# Reading a minibinder's interface with a Streptomyces regulator

The starting design is a helical minibinder of 93 residues that rests its second and third helices against the target, a winged helix-turn-helix transcriptional regulator from Streptomyces.

Starting design: SPEEREEERLKREFKQHIGVIRENRGIPEETVRLFEGIFDRVERKFLAILGQDSPEARREKRRLTYGLAMLAKVAESLAERAVRLHIAAEWAA

Target, possibly one domain of the full protein: MCLCACVAGLFGEDLLQREYRGDRAVLAYVAVHPGATQRNVARAIGISERVAARSLDRLVDDDLLAVASDGATPAALRSYRLAS

Co-folded model of the target and the binder:
């Protein structure tokens, strides 16, 4: 049914666009500030640390960023750089 | 194909913004080279599966296209930043 499909498509597209814009901002920040921590990103962009963590995780999963700190580092202090 | 044309458009867009960044010296060259390397790697992955039509391949092509689009938009943002920093430096002198 076209109406139901249109509503579902608009809702799904809006969610993706919102996450895309947030991820774009995070990627741009880390590109300019290599070694930025999750906390640095959250403060700079004006988002919660949880939202920043999800964005950073997606960018690492997509191989656009890499974690620069060791695996023992607490999440808030985990640092990031552009993937190489 | 529509997918191939979209990738070509994103590549042109990305290269244009990279050119602006380099002309304005607002972003370190090492950052620019890393950014180009990331774009090239994502592009290679996309092109490697371009001819595949499985449900898995179609999903991966969409994911990679979103990645290319994101890189092009970030390059645009960095180009705008580079221009603003250049203007500010000239006015401070």
């Amino acid at each position: 049914m076209c109406l139901c499909a249109c509503v579902a498509g608009l809702f799904g597209e809006d969610l993706l666009q919102r996450e895309y814009r947030g991820d774009r901002a995070v990627l741009a920040y880390v590109a300019v500030h290599p070694g930025a921590t999750q906390r640095n990103v959250a403060r700079a962009i004006g988002i919660s640390e949880r939202v920043a963590a999800r964005s950073l995780d997606r960018l690492v999963d997509d191989d656009l960023l890499a974690v620069a700190s060791d695996g023992a580092t607490p999440a808030a202090l985990r640092s990031y750089r552009l993937a190489s | 194909s529509p997918e191939e044309r979209e990738e070509e458009r994103l590549k042109r867009e990305f290269k244009q913004h990279i050119g602006v960044i380099r002309e304005n010296r607002g972003i370190p060259e090492e950052t620019v080279r890393l950014f180009e390397g990331i774009f090239d790697r994502v592009e290679r992955k996309f092109l490697a599966i371009l001819g595949q039509d499985s449900p898995e391949a179609r999903r991966e092509k969409r994911r990679l296209t979103y990645g290319l689009a994101m890189l092009a938009k970030v390059a645009e943002s960095l180009a705008e930043r580079a221009v603003r920093l250049h203007i500010a430096a000239e006015w401070a002198a």

All structures and outcomes here come from computational predictions of the interface, with nothing measured.

On binder helix 2, Leu34, Phe35 and Ile38 gather around target Leu82, while Arg41 and Lys45 form salt bridges with target Asp63. On helix 3, Arg63 pairs with target Asp62, and Met70, Lys73 and Val74 lie along the target helix that carries Tyr20, Arg24 and Leu27. Each step edits the parent sequence, meaning the best binder design so far.

## Step 1: R63H and M70Y

Problem: Does R63H with M70Y sacrifice binding strength?

Solution: Yes, predicted strength falls sharply. In the parent sequence, Arg63 pairs with target Asp62, and Met70 lies against target Tyr20, Asp23, Arg24 and Leu27. The variant has no reliable pose, so its contacts are unknown. Losing the charge or adding a bulky ring could be responsible.

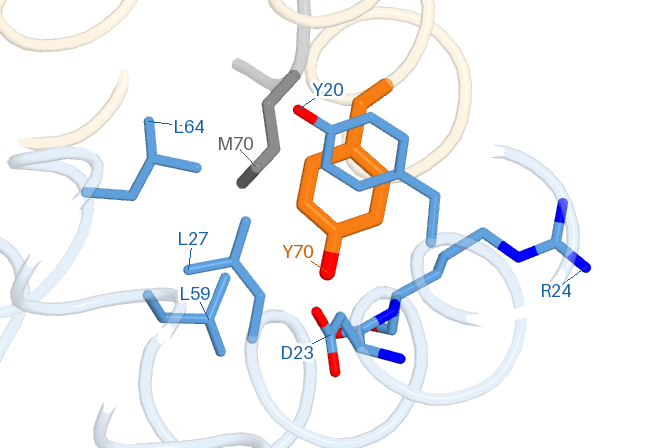
M70Y near target Tyr20, Asp23, Arg24 and Leu27, with the old side chain gray, the new one orange and target residues blue. Each close-up shows one of several predicted models, with close polar atoms joined by dashes; a bond that most other predictions lack is treated as absent in the text.

## Step 2: M70Y and K73Y

Problem: If M70Y and K73Y were made, would binding suffer?

Solution: Yes, it is predicted to suffer badly. Two flexible helix 3 side chains that touch target Arg24 become rigid rings, and again no trustworthy pose emerges. Binder Tyr70 is common to both steps, which makes it a suspect, though it is never tested alone.

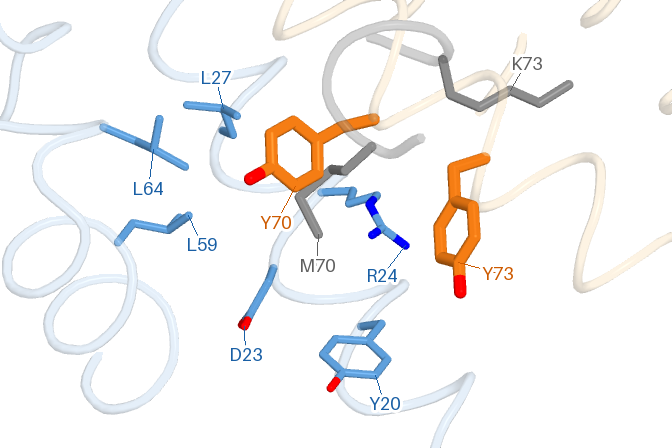
M70Y and K73Y near target Tyr20, Arg24 and Leu27.

## Step 3: F35M and M70F

Problem: Is the variant with F35M and M70F a stronger binder?

Solution: No, it is predicted to be weaker. Binder Met35 keeps the contact with target Leu82. Binder Phe70 reaches further, to target Leu59 and Leu64, but loses the backbone hydrogen bond to target Tyr20. A ring here may touch more of the target while fitting it less well.

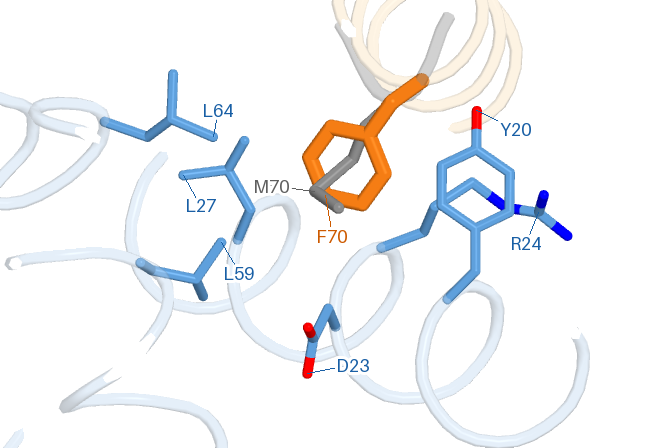
M70F near target Tyr20, Leu27, Leu59 and Leu64.

## Step 4: K45N and R81M

Problem: Should I expect K45N with R81M to boost binding?

Solution: No, expect a steep decline. Neutral Asn45 gives up the binder's salt bridge to target Asp63, and neighboring Arg41 loses its bridge too. On helix 3, Met81 lacks arginine's contact with target Val32. New contacts from binder Phe35 and Tyr66 apparently cannot compensate.

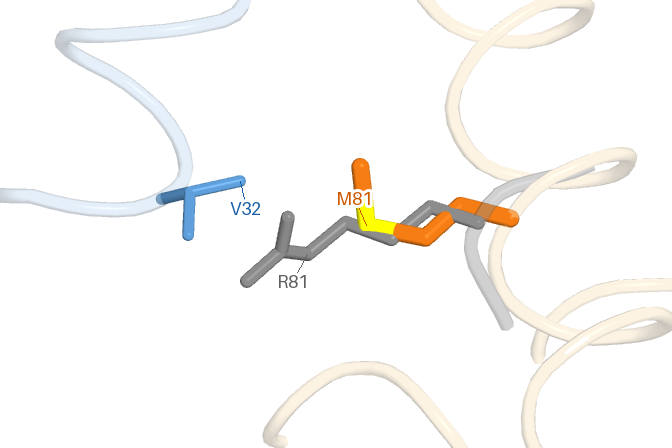
R81M beside target Val32.

## Step 5: R62V and S77D

Problem: Would R62V with S77D be a gain or a loss for binding?

Solution: A predicted gain, and both edits enter the parent sequence. Binder position 62 makes no lasting contact before or after. Further along helix 3, Asp77 forms a salt bridge with target Arg24 where serine has no steady partner. That charge pair is the likelier cause, although the edits come together.

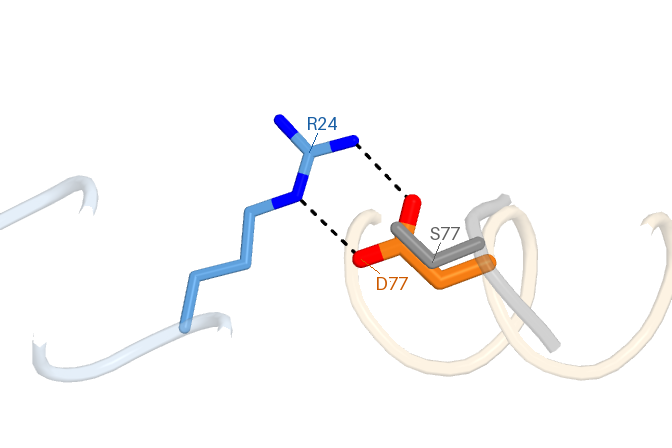
S77D beside target Arg24.

## Step 6: I38V and L71F

Problem: Does I38V with L71F cost binding strength?

Solution: Yes, the computed cost is large. On helix 2, the smaller Val38 still touches target Leu64, Leu82 and Ala83. On helix 3, Phe71 keeps target Leu64 and adds Leu27. However, the binder shifts and its Arg81 leaves target Val32, suggesting that redistributing bulk between the helices disturbs their seating.

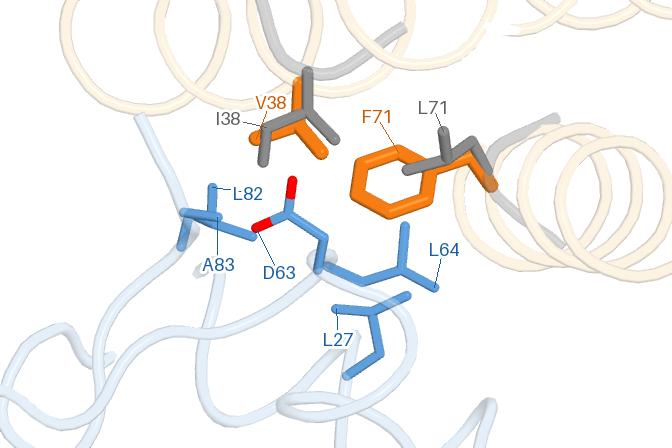
I38V and L71F among target Leu27, Leu64, Leu82 and Ala83.

## Step 7: V74W

Problem: If V74W were made, would binding suffer?

Solution: Yes, modelled binding suffers severely. Binder Val74 nestles among target Arg24, Leu27 and Ala28, whereas the tryptophan variant cannot be placed with confidence. The space is probably too small for a double ring.

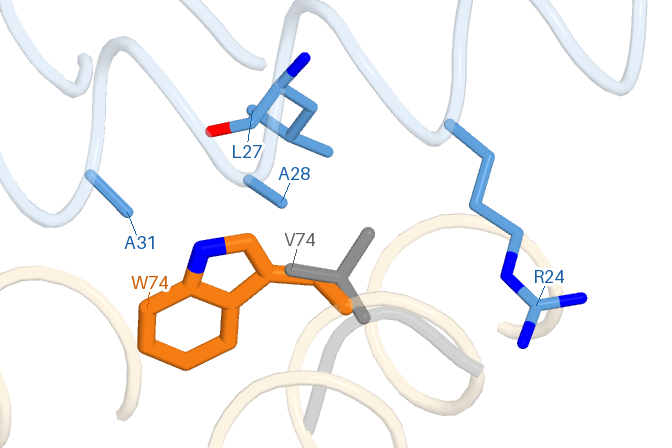
V74W laid onto the parent sequence's pose, near target Arg24, Leu27, Ala28 and Ala31.

## Step 8: L34Y

Problem: Is the L34Y variant a stronger binder?

Solution: No, it is predicted to be much weaker. Leu34 on helix 2 only grazes target Leu82 and Ser84. Tyrosine settles against that leucine, and binder Thr31 gains contact with target Ala31. These contacts do not explain the drop.

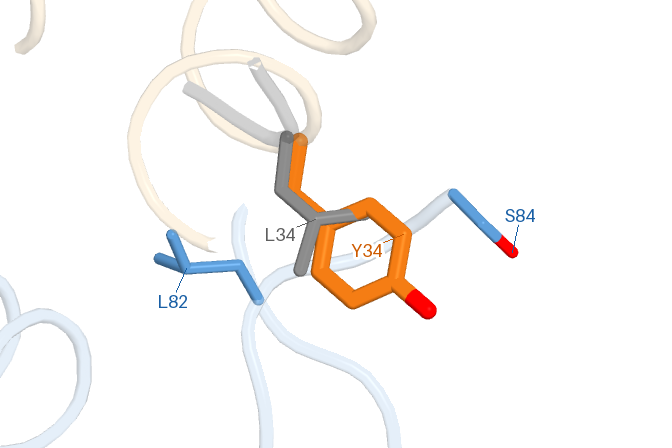
L34Y beside target Leu82 and Ser84.

## Step 9: Y66F and V74Q

Problem: Should I expect Y66F with V74Q to boost binding?

Solution: No, expect a large decline. In the parent sequence, Tyr66 touches target Cys4 and Tyr20, and Val74 touches target Arg24, Leu27 and Ala28. The variant yields no dependable pose. Polar glutamine may suit valine's largely nonpolar seat poorly, but this step cannot separate the edits.

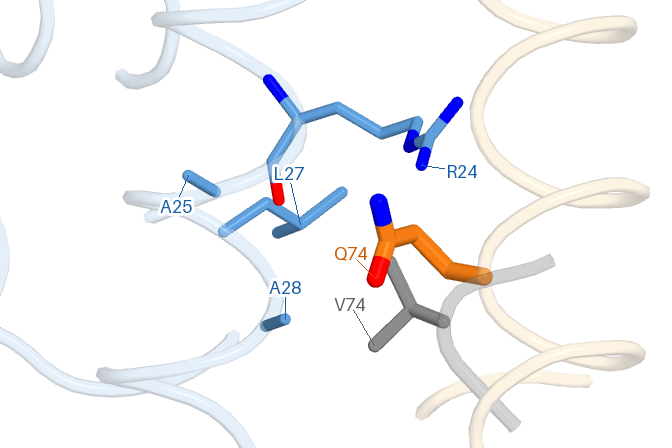
V74Q near target Arg24, Leu27 and Ala28.

## Step 10: G67S and M70V

Problem: Would G67S with M70V be a gain or a loss?

Solution: A gain in predicted binding, so both are carried forward. Binder Ser67 touches target Leu64, where glycine has no steady contact, while Val70 keeps only target Tyr20 of methionine's partners. Elsewhere, binder Thr31, Phe35 and Val62 pick up target Ala31, Leu27 and Leu10, respectively. A compact residue at 70 may let the helices settle better, though serine could share the credit.

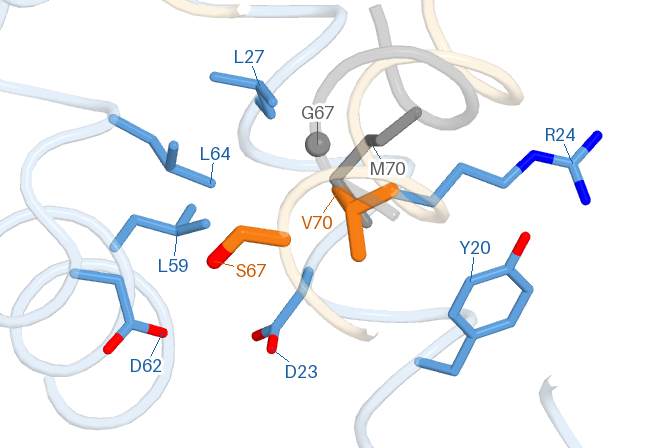
M70V and G67S near target Tyr20, Leu27 and Leu64.

## Step 11: K73G

Problem: Does K73G sacrifice binding strength?

Solution: No, predicted strength improves, and the edit joins the parent sequence. Binder Lys73 touches target Tyr20 and Arg24 but holds its positive charge near the arginine's. Glycine removes that charge and makes a backbone hydrogen bond to the arginine. Binder Glu76 also gains a salt bridge to target Arg24, and binder Ala69 a backbone hydrogen bond to target Tyr20. Less repulsion and more room plausibly both help.

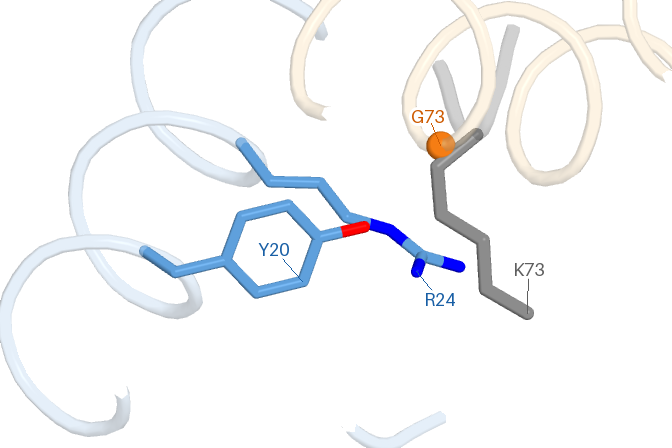
K73G beside target Tyr20 and Arg24.

## Step 12: F35L and V62R

Problem: If F35L and V62R were made, would binding suffer?

Solution: No, it is predicted to hold steady, and the parent sequence stays. Binder Leu35 covers target Leu82 as phenylalanine does, while Arg62 drops valine's contact with target Leu10. Elsewhere, binder Leu78 gains target Val32, among other additions, and Arg41 loses a hydrogen bond to target Asp63. These changes may be minor or may cancel.

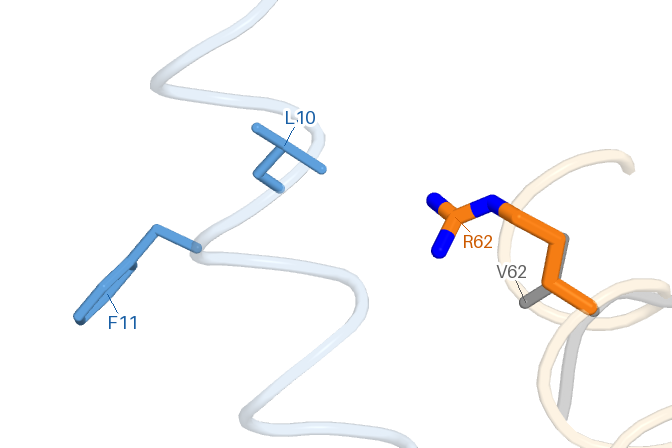
V62R near target Leu10 and Phe11.

## Step 13: V70K and V74Q

Problem: Is the variant with V70K and V74Q a stronger binder?

Solution: No, it is modelled as far weaker. Binder Lys70 adds salt bridges to target Asp23 and Asp62 but approaches the target's positive Arg58, and binder Tyr66 loses its hydrogen bond to target Asp23. Binder Gln74 keeps valine's neighbors. Burying two long polar side chains may cost more than the bridges return.

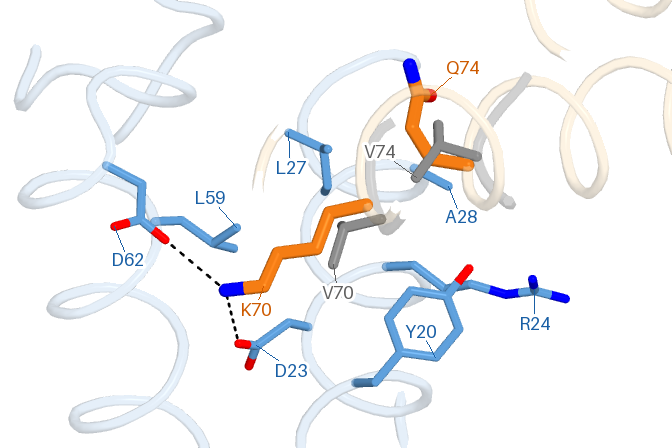
V70K and V74Q among target Asp23, Arg24, Leu27 and Asp62.

## Step 14: V62E and Y66F

Problem: Should I expect V62E with Y66F to boost binding?

Solution: No, expect little change, and neither edit is kept. Binder Glu62 leaves target Leu10 and only brushes Cys6. Binder Phe66 still lies against target Leu16 and Tyr20, trading Val7 for Glu19, but has no hydroxyl to bond with target Asp23. This tolerance points to V74Q as the likelier problem in step 9.

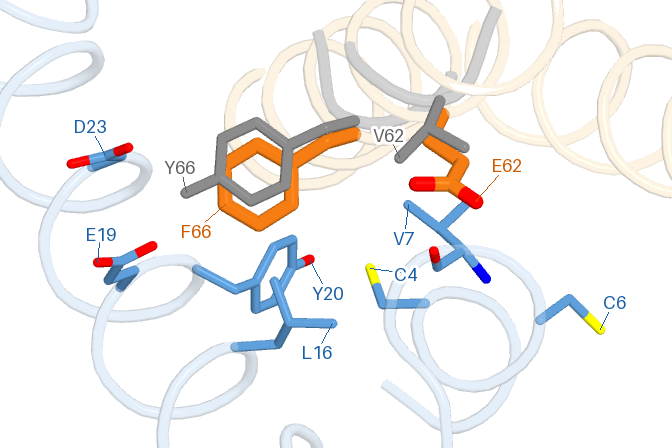
Y66F and V62E near target Cys6, Leu16, Tyr20 and Asp23.

## Step 15: E76K

Problem: Would E76K be a gain or a loss for binding?

Solution: Neither, by prediction, so the parent sequence stands. Reversing this helix 3 charge replaces a salt bridge to target Arg24 with two positive charges close together. The contacts would suggest a penalty, but perhaps binder Asp77 is partner enough for the arginine.

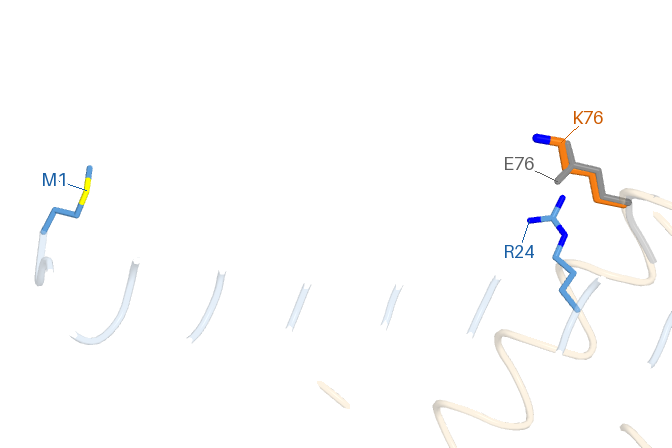
E76K near target Met1 and Arg24.

## Step 16: V42S and E76D

Problem: Does V42S with E76D sacrifice binding strength?

Solution: No, predicted strength is preserved, though neither edit is adopted. Position 42 on helix 2 only skims target Leu64 with either side chain, and the shorter Asp76 still bridges to target Arg24. Binder Arg41 loses its hydrogen bond and salt bridge to target Asp63 without evident net cost.

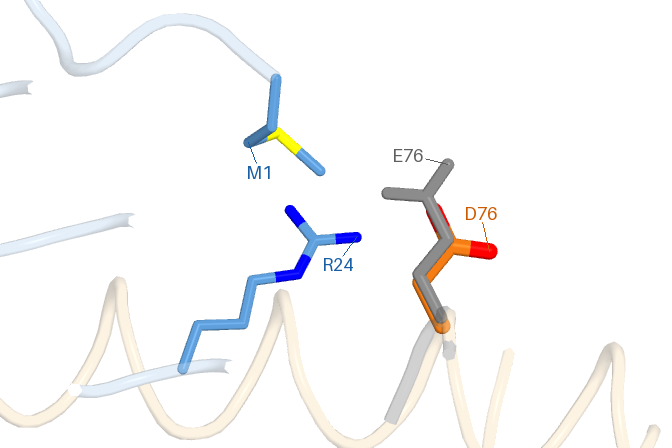
E76D near target Met1 and Arg24.

## What does this target want from a binder?

The best design is the parent sequence from step 11, carrying R62V, G67S, M70V, K73G and S77D. It ranks far above the start, with a confidently predicted interface.

Final design: SPEEREEERLKREFKQHIGVIRENRGIPEETVRLFEGIFDRVERKFLAILGQDSPEARREKVRLTYSLAVLAGVAEDLAERAVRLHIAAEWAA

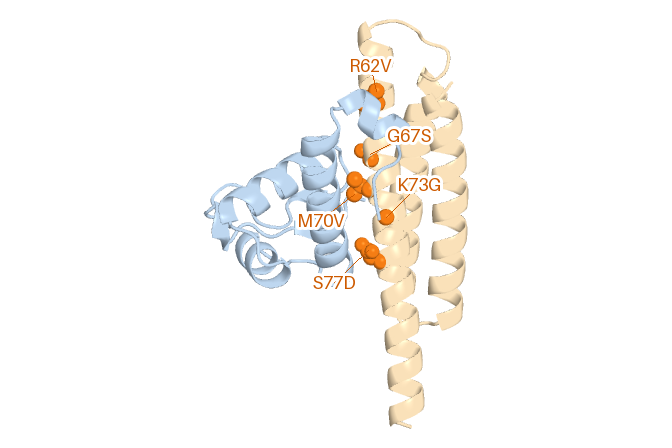
The whole final complex, with the target pale blue, the binder pale orange and side chains that differ from the start as orange spheres.

The predictions favor small side chains where binder helix 3 meets the target: serine at 67, valine at 70 and 74, and glycine at 73. They also favor complementary charges, with binder Asp77 facing target Arg24, binder Arg63 facing target Asp62, and binder Arg41 and Lys45 facing target Asp63. Most of this evidence comes from paired edits, and Arg41's bridge appears dispensable in one variant.

Over target Leu64 and Leu82, the favored design keeps its nonpolar Leu34, Phe35, Ile38 and Leu71. Binder position 35 appears to accept leucine, 66 takes tyrosine or phenylalanine, and 62 and 76 tolerate either charge.

The predictions argue against aromatic rings or lysine at 70, lysine at 73, tryptophan or glutamine at 74, tyrosine at 34, and the pairings of I38V with L71F and K45N with R81M. On this surface, they appear to reward fit and well-placed charge more than added bulk.